# Fitting a helical minibinder to adenine phosphoribosyltransferase

How does a small helical protein hold a surface made mostly of loops, where greasy side chains, exposed backbone and charges of both signs all need partners? That is the problem posed by this site on adenine phosphoribosyltransferase from Lactobacillus gasseri. The structures here are computed, and every outcome reflects a prediction rather than a measured affinity.

Target sequence: MAIDFKEHIASVKDFPNKGIIFRDITPILQDGKLYRAATHELAEYAKSRGAEVIVGPEARGFIVGCPVATELGIGFVPARKPHKLPREVESASYDLEYGSNVLEMHKDAIKPGQKVVICDDLMATAGTLHATKELIENLGGEVVGAAFYIELTDLKGREQFPDLDIYSLVKYHGA

Starting binder: MSPEERLLERMQAIFDRFKREVAAVAGDEAANERIYRDFKRRADRILSDAGGVDDDYKDFLYDLFVINGALFVVRNQ

The predicted pose of the binder on its target:
Amino acid sequence: MAIDFKEHIASVKDFPNKGIIFRDITPILQDGKLYRAATHELAEYAKSRGAEVIVGPEARGFIVGCPVATELGIGFVPARKPHKLPREVESASYDLEYGSNVLEMHKDAIKPGQKVVICDDLMATAGTLHATKELIENLGGEVVGAAFYIELTDLKGREQFPDLDIYSLVKYHGA
Amino acid sequence: MSPEERLLERMQAIFDRFKREVAAVAGDEAANERIYRDFKRRADRILSDAGGVDDDYKDFLYDLFVINGALFVVRNQ
């Protein structure tokens, strides 16, 4: 029987405070069989898109993306919050709000024309995906797909990228 | 009260105000977008002004309140 990953995600109400729902993927991460299975689903997706490198934003994109890159035998490139990477960086932001969604990558991390799949834990309002995609494209990379553990479909982040293939392991609608 | 607890209380206060404002306009999408944008601006101001709080914790709070704010808007349209 296929694994129902949704059963293994904890929906924590009122965390950190009243009216907030936190979707906790740690039950998947803590179980080696579930973590391997989830990683395999994303790796097969990335392989089908022709990925030559995986990019993952800080910090849960590392947790999702590094195992995928390892399974495929390809490199992983982190996108990090400002001032955490040494050497020269490219920067991008989305949502021009004060202090949000600014990410950096090493200027030499992506080769022109290189096919990239972006991995992260959560697709919600899509600000991080916008910033990460912009970084890759500014470095000459081609974003051929994006893969997530969780998508909050009510927020219609996927609709902001009509020309980008997006894979989600688990989808929430109406909640 | 710690700086983190004070920050969380202030974030809760503007979130509660935001929810009341969205409820008051009864599904008016243009009004919801203005109210949500104003909520995000207030959140950023509170977080930018907070001293003695780790930047990673500030980003954590911003993301969670912003995501849950967006969900609240959708439910009320």
């Amino acid at each position: 029987m296929a694994i129902d990953f949704k059963e293994h995600i904890a929906s924590v109400k009122d965390f950190p405070n009243k009216g907030i729902i936190f979707r906790d993927i740690t039950p998947i991460l803590q179980d080696g069989k579930l973590y391997r299975a989830a990683t395999h689903e994303l790796a097969e997706y990335a392989k089908s898109r022709g990925a030559e490198v995986i990019v993952g934003p800080e910090a849960r994109g590392f947790i999702v993306g590094c195992p995928v890159a390892t399974e495929l035998g390809i490199g992983f490139v982190p996108a990090r919050k400002p001032h955490k990477l040494p050497r020269e960086v490219e920067s991008a932001s989305y949502d021009l709000e004060y202090g949000s969604n600014v990410l950096e990558m090493h200027k030499d991390a992506i080769k022109p024309g290189q096919k990239v799949v972006i991995c992260d834990d959560l697709m919600a309002t899509a600000g991080t995906l916008h910033a990460t995609k912009e970084l890759i494209e500014n470095l000459g990379g081609e974003v051929v797909g994006a893969a997530f553990y969780i998508e909050l479909t009510d927020l219609k982040g996927r609709e902001q990228f009509p020309d980008l293939d997006i894979y989600s392991l688990v989808k929430y609608h109406g909640a | 009260m710690s700086p983190e607890e004070r920050l969380l209380e202030r974030m809760q206060a503007i979130f509660d105000r935001f929810k009341r404002e969205v409820a008051a306009v009864a599904g008016d999408e243009a009004a919801n977008e203005r109210i949500y944008r104003d909520f995000k601006r207030r959140a950023d101001r509170i977080l930018s002004d907070a001293g003695g709080v780790d930047d990673d914790y500030k980003d954590f709070l911003y993301d969670l309140f912003v995501i849950n704010g967006a969900l609240f808007v959708v439910r009320n349209q």

The binder has 77 residues. Its first helix meets the target's Pro16–Ile20 loop, its second faces the target's Asp95, Glu97 and Tyr98, and its third stretches from the target's Lys81 and Lys84 to Leu155.

A script chooses the replacements, and each step is compared with the running best, initially the starting design. Replaced residues always belong to the binder, and the partners they touch belong to the target.

## Step 1: Ser12, Phe36 and Glu44

This variant has serine in place of Gln12, phenylalanine in place of Tyr36 and glutamate in place of Asp44. Gln12 hydrogen-bonds to Asn17 and the Lys18 backbone, Tyr36 has no steady partner, and Asp44 rests against Tyr98.

Predicted binding is essentially unchanged, so the starting design stays. Ser12 keeps the Asn17 bond but lets go of Lys18, while Glu44 brings its negative charge close to Glu97. Any costs appear small or offset.

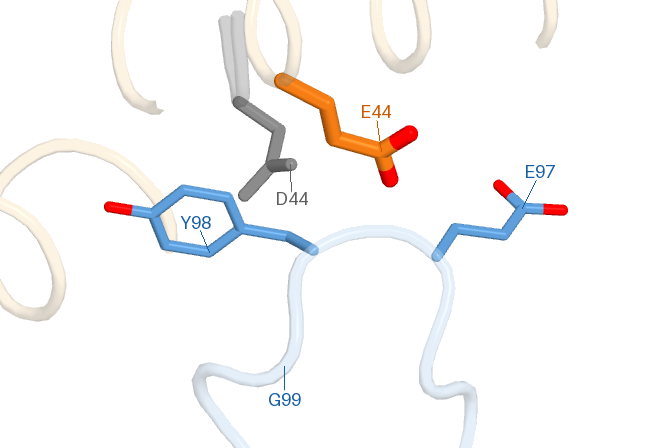
Glutamate in place of Asp44 near Glu97 and Tyr98, with the old side chain gray, the new one orange and target residues blue. The close-ups each come from a single predicted structure, whose polar contacts are dashed; the text counts only contacts that most of the models share.

## Step 2: Val40 and Ile74

Valine goes in place of Lys40, which forms salt bridges with Asp95 and Glu97, and isoleucine in place of Val74, which touches Asp154.

The pair is predicted to bind worse and is dropped. Val40 contacts Glu97 and Tyr98, and Ile74 reaches Leu155. Added hydrocarbon probably fails to repay the lost charge pairing.

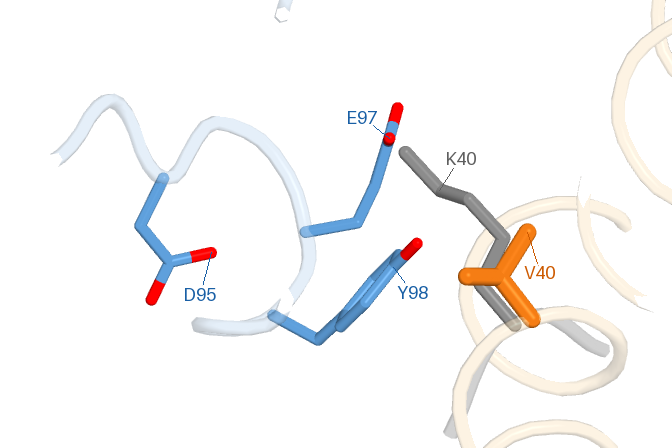
Valine in place of Lys40, with the target's Asp95, Glu97 and Tyr98.

## Step 3: Tyr8, Ile15 and Ile64

Tyrosine in place of Leu8 and isoleucine in place of both Phe15 and Leu64 alter the face toward the Pro16 loop. Leu8 touches Pro16 and Asn17, Phe15 covers Gly19 and Ile20, and Leu64 meets Pro16 and Phe22.

Predicted binding is reduced. Ile64 keeps its partners, but Tyr8 only grazes the loop and Ile15 loses hold. The binder's Gln12 and Asn68 also lose their bonds to the target backbone, suggesting a looser fit along this stretch.

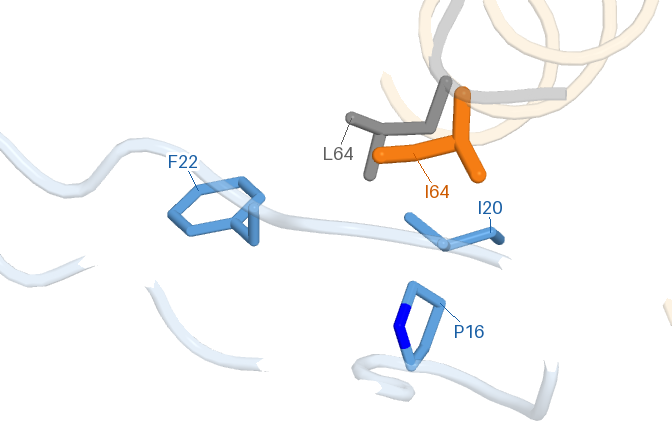
Isoleucine in place of Leu64, with the target's Pro16, Ile20 and Phe22.

## Step 4: Glu44, Glu61 and Val70

Here glutamate stands in place of both Asp44 and Leu61, and valine in place of Ala70. The old residues touch Tyr98, Pro16 and Leu155, respectively.

The variant is predicted to bind far more weakly, and no reliable bound arrangement emerges. Glu44 was tolerated in step 1, so suspicion falls on a charge beside the nonpolar Pro16 or crowding near Leu155.

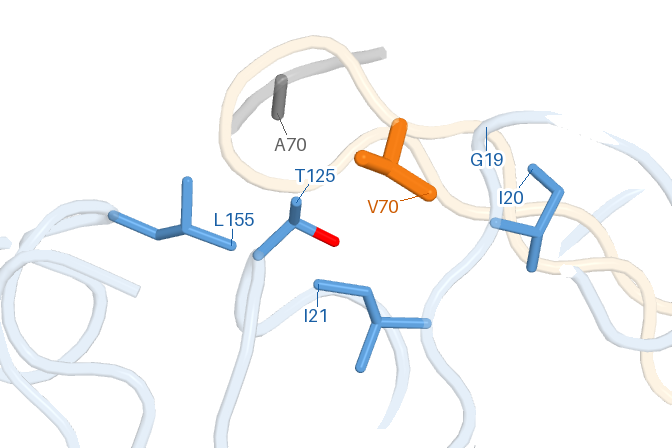
Valine in place of Ala70, laid onto the earlier design's pose near the target's Ile21, Thr125 and Leu155.

## Step 5: Ala44 and Thr67

Next come alanine in place of Asp44, beside Tyr98, and threonine in place of Ile67, beside Ala124.

Predicted binding is improved, and this becomes the running best. Both smaller residues keep their partners, while the binder's Leu64 gains Ile20 and its Arg75 gains Ala175. Removing an acid near Glu97 may help, or trimming bulk may let the helices settle. The two effects cannot be separated.

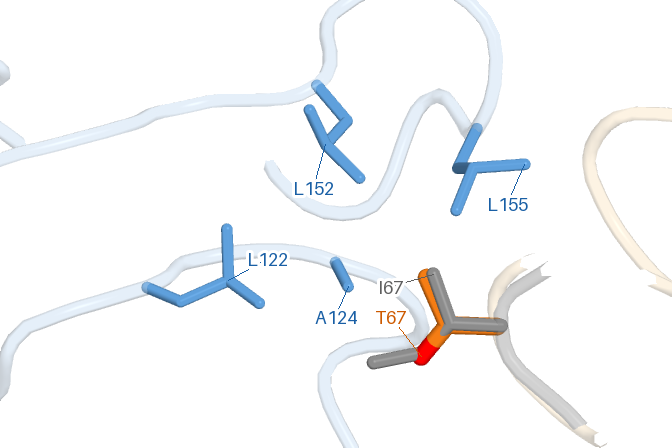
Threonine in place of Ile67, with the target's Leu122, Ala124, Leu152 and Leu155.

## Step 6: Gln36, Thr59 and Phe71

Glutamine in place of Tyr36 comes with threonine in place of Asp59 and phenylalanine in place of Leu71. Tyr36 brushes Thr125, Asp59 pairs with Lys81 and hydrogen-bonds to Tyr98 and Ser100, and Leu71 lies against Leu155.

The combination is computed to be strongly unfavorable, leaving the binder without a trustworthy placement. Threonine cannot form the salt bridge and phenylalanine may fit poorly, but neither is tested alone.

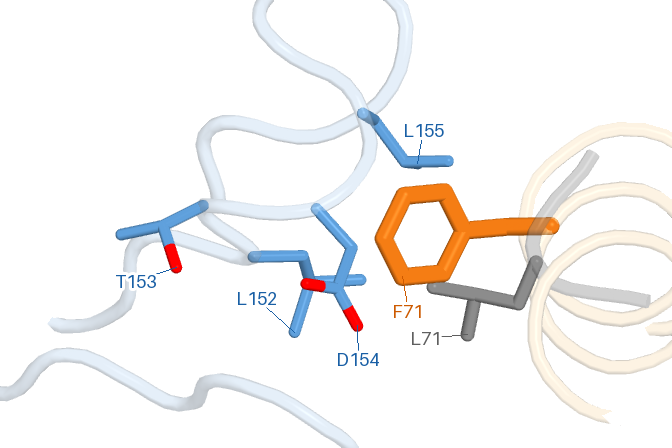
Phenylalanine in place of Leu71, laid onto the earlier design's pose near the target's Leu152, Asp154 and Leu155.

## Step 7: Glu8, Phe36 and Phe47

This step puts glutamate in place of Leu8, which touches Pro16, and phenylalanine in place of both Tyr36, at the edge of Thr125, and Leu47, against Tyr98.

Predicted binding stays about level, and the replacements are not kept. Glu8 hydrogen-bonds to Asn17 through backbone, Phe47 retains Tyr98, and Phe36 has no steady partner. As in step 1, the hydroxyl of Tyr36 seems dispensable.

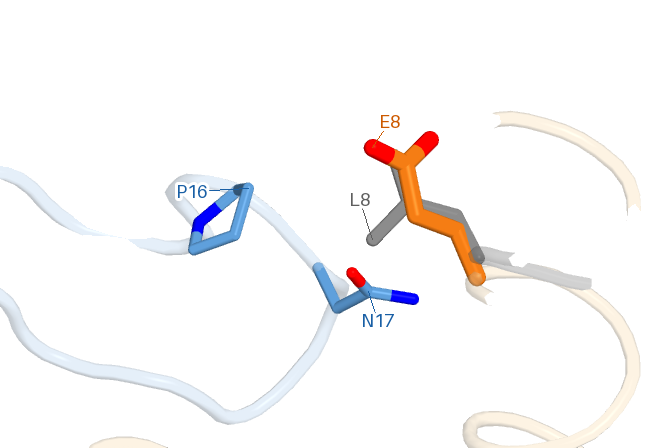
Glutamate in place of Leu8, with the target's Pro16 and Asn17.

## Step 8: Gln11, Arg26 and Ser64

Glutamine goes in place of Met11 and arginine in place of Ala26, neither in steady contact with the target. Serine goes in place of Leu64, which touches Pro16, Ile20 and Phe22.

The design is predicted to bind more tightly and becomes the running best. Ser64 touches only Pro16, which the binder's Phe60 now regains. A small side chain may give the loop room, though Gln11 and Arg26, still without partners, could contribute indirectly.

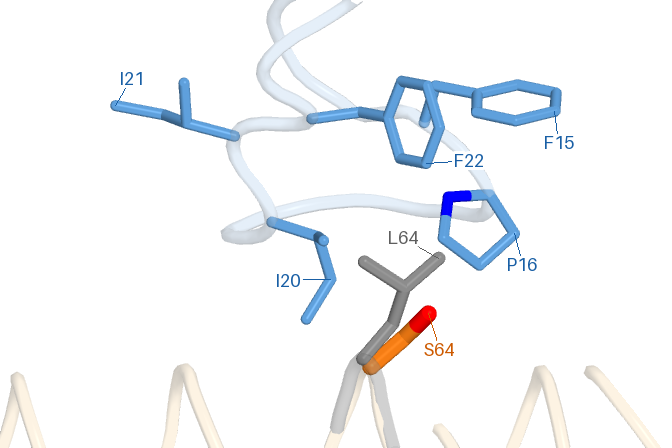
Serine in place of Leu64, with the target's Pro16, Ile20 and Phe22.

## Step 9: Tyr15, Phe59 and Ile68

Now tyrosine stands in place of Phe15, phenylalanine in place of Asp59 and isoleucine in place of Asn68. Phe15 covers Gly19 and Ile20, Asp59 bonds to Lys81 and Tyr98, and Asn68 touches Ile20 and hydrogen-bonds to the Ile21 backbone.

Predicted binding is sharply reduced. Tyr15 disengages, while Phe59 and Ile68 stay beside Lys81 and Ile20 without the polar bonds. Nonpolar contact seems a poor substitute where a charge or backbone group needs a partner.

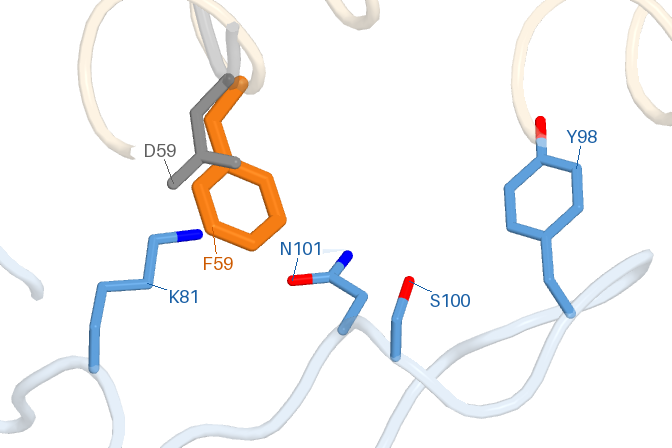
Phenylalanine in place of Asp59, with the target's Lys81, Tyr98 and Ser100.

## Step 10: Glu12, Lys41 and Ser68

The replacements are glutamate in place of Gln12, lysine in place of Arg41 and serine in place of Asn68. Gln12 bonds to Asn17 and Lys18, Arg41 now forms a salt bridge with Glu97, and Asn68 bonds to Ile21.

These conservative swaps are predicted to impair binding. The new residues still touch Asn17, Glu97 and Ile20, respectively, but those bonds are gone. Reach and hydrogen-bond geometry probably matter more than chemical resemblance.

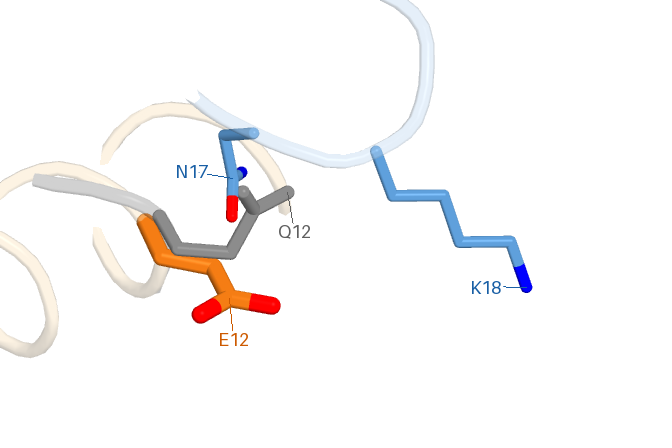
Glutamate in place of Gln12, with the target's Asn17 and Lys18.

## Step 11: Val44, Asn60 and Arg71

Valine enters in place of Ala44, asparagine in place of Phe60 and arginine in place of Leu71. Ala44 touches Glu97 and Tyr98, Phe60 nestles against the target's Phe15, Pro16 and Phe22, and Leu71 meets Leu155.

The variant is predicted to bind far worse, with no dependable docked structure. A likely cause is that both nonpolar patches now face polar side chains, which are costly to remove from water.

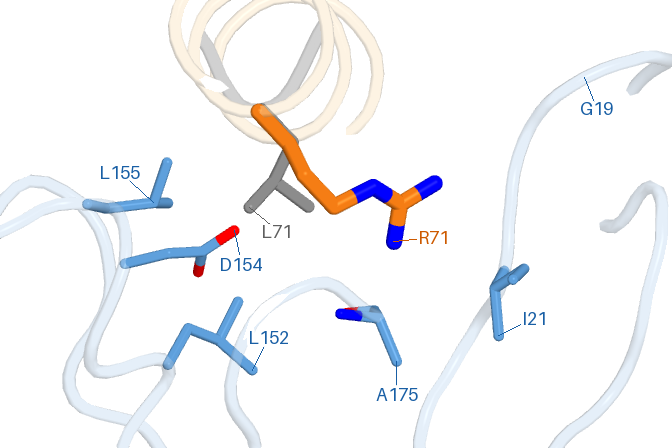
Arginine in place of Leu71, with the target's Ile21, Leu152, Asp154 and Leu155.

## Step 12: Arg19 and Glu63

Arginine goes in place of Lys19, which skims Gly19, and glutamate in place of Asp63, which hydrogen-bonds to Ser100.

Predicted binding is effectively unchanged, and the running best stands. Arg19 remains peripheral, and Glu63 trades the Ser100 bond for a glancing contact with Asn101. That bond appears expendable.

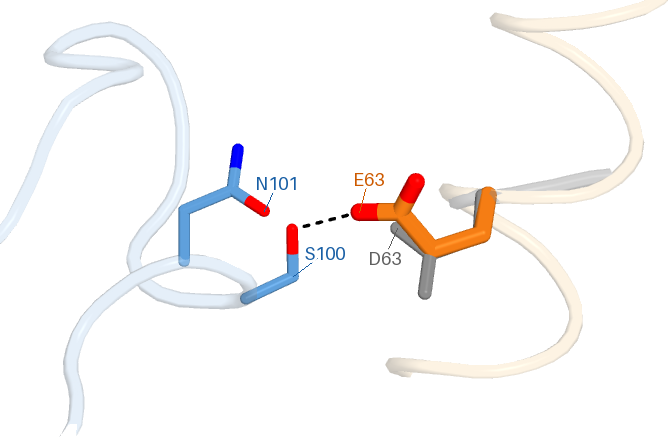
Glutamate in place of Asp63, with the target's Ser100 and Asn101.

## Step 13: Glu40, Glu63 and Ile73

Glutamate stands in place of both Lys40 and Asp63, and isoleucine in place of Val73. Lys40 now only brushes Asp95 and Glu97, Asp63 bonds to Ser100, and Val73 has no steady partner.

Predicted binding is greatly reduced. Glu40 sits close to the like charge of Asp95, Glu63 loses its bond, and Ile73 stays uninvolved. With Glu63 tolerated in step 12, repulsion at position 40 is the likeliest explanation.

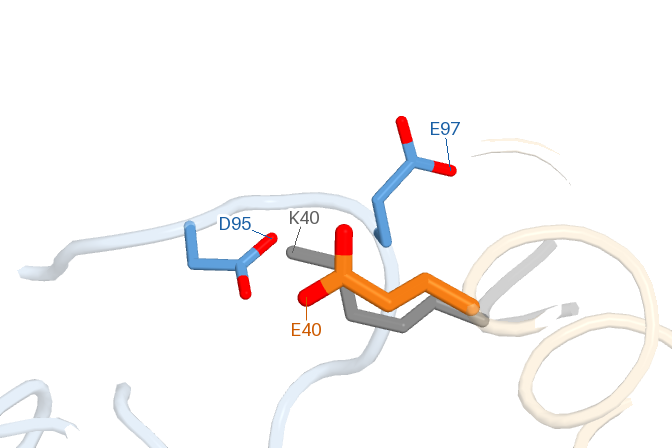
Glutamate in place of Lys40, with the target's Asp95 and Glu97.

## Step 14: Asn57 and Glu63

Asparagine in place of Tyr57, which has no steady target contact, accompanies glutamate in place of Asp63, the partner of Ser100.

This pair is predicted to bind much more weakly. Glu63 behaves as in step 12, pointing to Asn57, which finds no partner either. Its contacts do not explain the result. The tyrosine may support the binder's own fold, which would fit the binder's Gln12 slipping off Asn17.

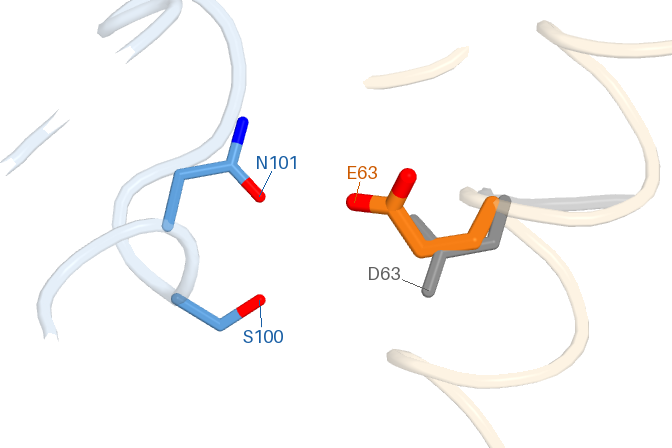
Glutamate in place of Asp63, beside the target's Ser100 and Asn101.

## Step 15: Lys44, Trp67 and His68

This variant carries lysine in place of Ala44, tryptophan in place of Thr67 and histidine in place of Asn68. Ala44 touches Glu97 and Tyr98, Thr67 lightly meets Ala124, Thr125, Leu152 and Leu155, and Asn68 bonds to Ile21.

The set is computed to be highly unfavorable. Yet Lys44 bonds to the Glu97 backbone, Trp67 contacts Leu122, Ala124 and Leu155, and His68 keeps the Ile21 bond. Added bulk may displace the third helix, since the binder's Asp59 and Asp63 lose Ser100 and its Ala70 loses Leu155.

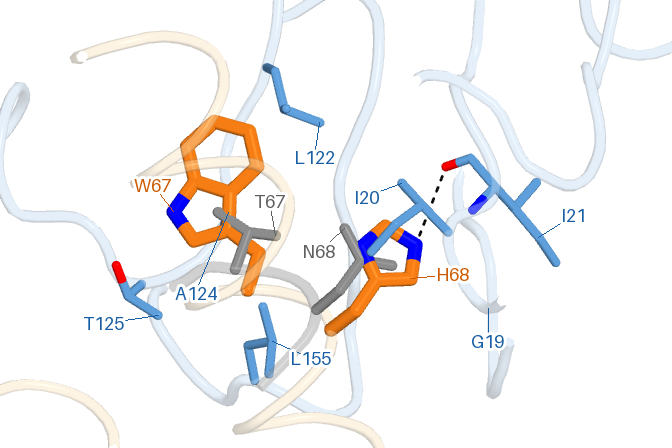
Tryptophan in place of Thr67 and histidine in place of Asn68, with the target's Ile21, Leu122, Ala124 and Leu155.

## Step 16: Glu59, Leu60 and Val71

Glutamate goes in place of Asp59, leucine in place of Phe60 and valine in place of Leu71. The old residues engage, in turn, Lys81, Tyr98 and Ser100; the target's Phe15, Pro16 and Phe22; and Leu155.

Together they are predicted to impair binding severely. Glu59 keeps only Lys81, Leu60 keeps only the target's Phe15, and Val71 touches Leu155 and Ala175. The binder's Asp56 also loses its salt bridge to Lys84. Preserving charge and greasiness seems insufficient without the matching shapes.

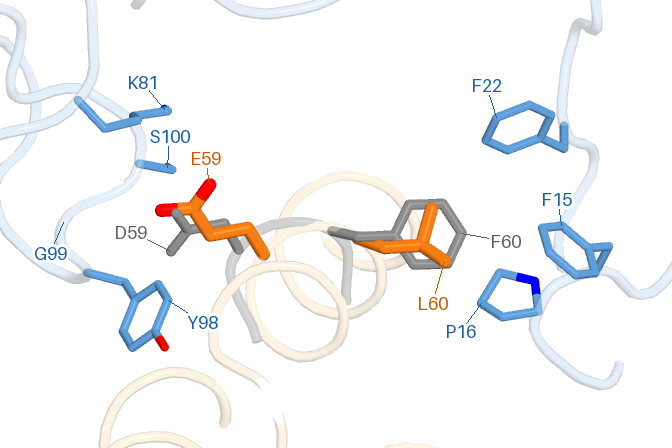
Glutamate in place of Asp59 and leucine in place of Phe60, with the target's Phe15, Pro16, Phe22, Lys81 and Tyr98.

## Step 17: Tyr19, Gln44 and Gln47

Tyrosine stands in place of Lys19, at the fringe of Gly19, and glutamine in place of both Ala44 and Leu47, which lie against Tyr98.

The design is predicted to bind worse. Tyr19 remains marginal and Gln44 keeps Tyr98, but Gln47 loses it, as does the hydrogen bond from the binder's Asp59. The target's ring probably prefers a nonpolar neighbor at position 47.

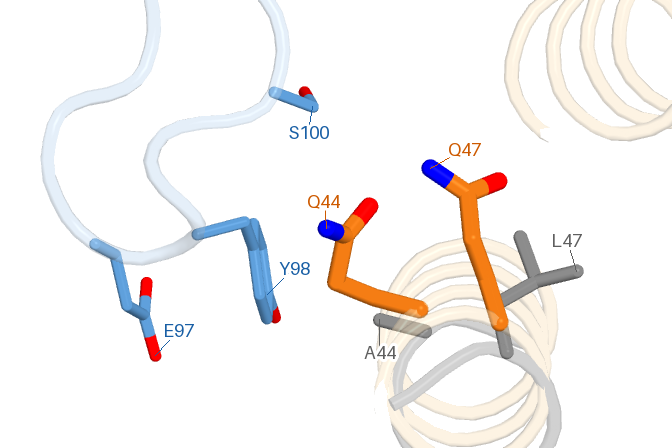
Glutamine in place of Ala44 and Leu47, with the target's Glu97, Tyr98 and Ser100.

## Step 18: Lys41 and Phe58

Lysine goes in place of Arg41, the salt-bridge partner of Glu97, and phenylalanine in place of Lys58, which grazes Tyr98.

Predicted binding is reduced by a wide margin. Lys41 again touches Glu97 without bridging, and Phe58 gains no real grip on Tyr98. Arginine's longer reach probably matters, though Phe58 may share responsibility.

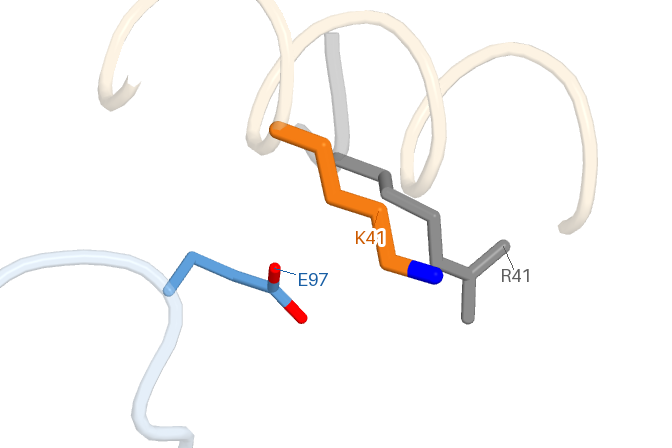
Lysine in place of Arg41, with the target's Glu97.

## What this target asks of a binder

The overall best comes from step 8. It carries Ala44 and Thr67 from step 5 along with Gln11, Arg26 and Ser64, and is predicted to bind better than the start, with a confidently modelled interface.

Final binder: MSPEERLLERQQAIFDRFKREVAAVRGDEAANERIYRDFKRRAARILSDAGGVDDDYKDFLYDSFVTNGALFVVRNQ

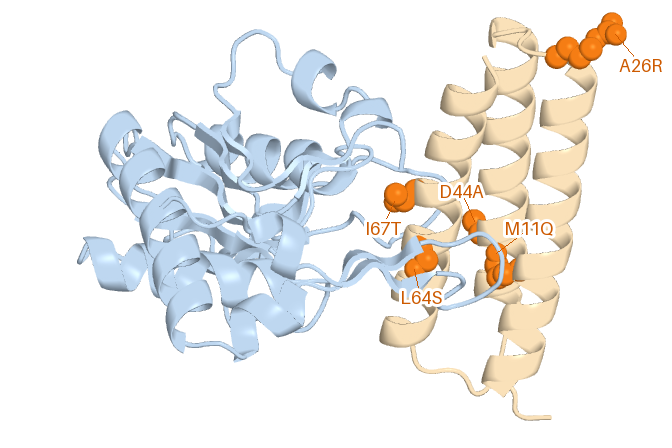
The final complex, with the target pale blue, the binder pale orange and side chains that differ from the start as orange spheres.

Because replacements came in groups, the advice for any single position is an inference. The predictions favor nonpolar cover for the target's greasy patches: the binder's Phe60 and Leu61 at Pro16, Phe15 and Phe65 at Ile20, Ala70 and Leu71 at Leu155, and leucine or phenylalanine at position 47 against Tyr98.

They also favor precisely placed polar groups. The binder's Asp56 and Asp59 answer the target's Lys81, with Asp56 also reaching Lys84, while its Arg41 pairs with Glu97 and its Asn68 bonds to the Ile21 backbone. Small side chains suit binder positions 44, 64 and 67, and Tyr57 seems worth keeping despite having no steady partner.

The predictions disfavor an acid at binder position 40, polar residues at 60, 61 or 71, loss of the aspartate at 59, and added bulk around 67 and 68, even when that bulk creates new contacts.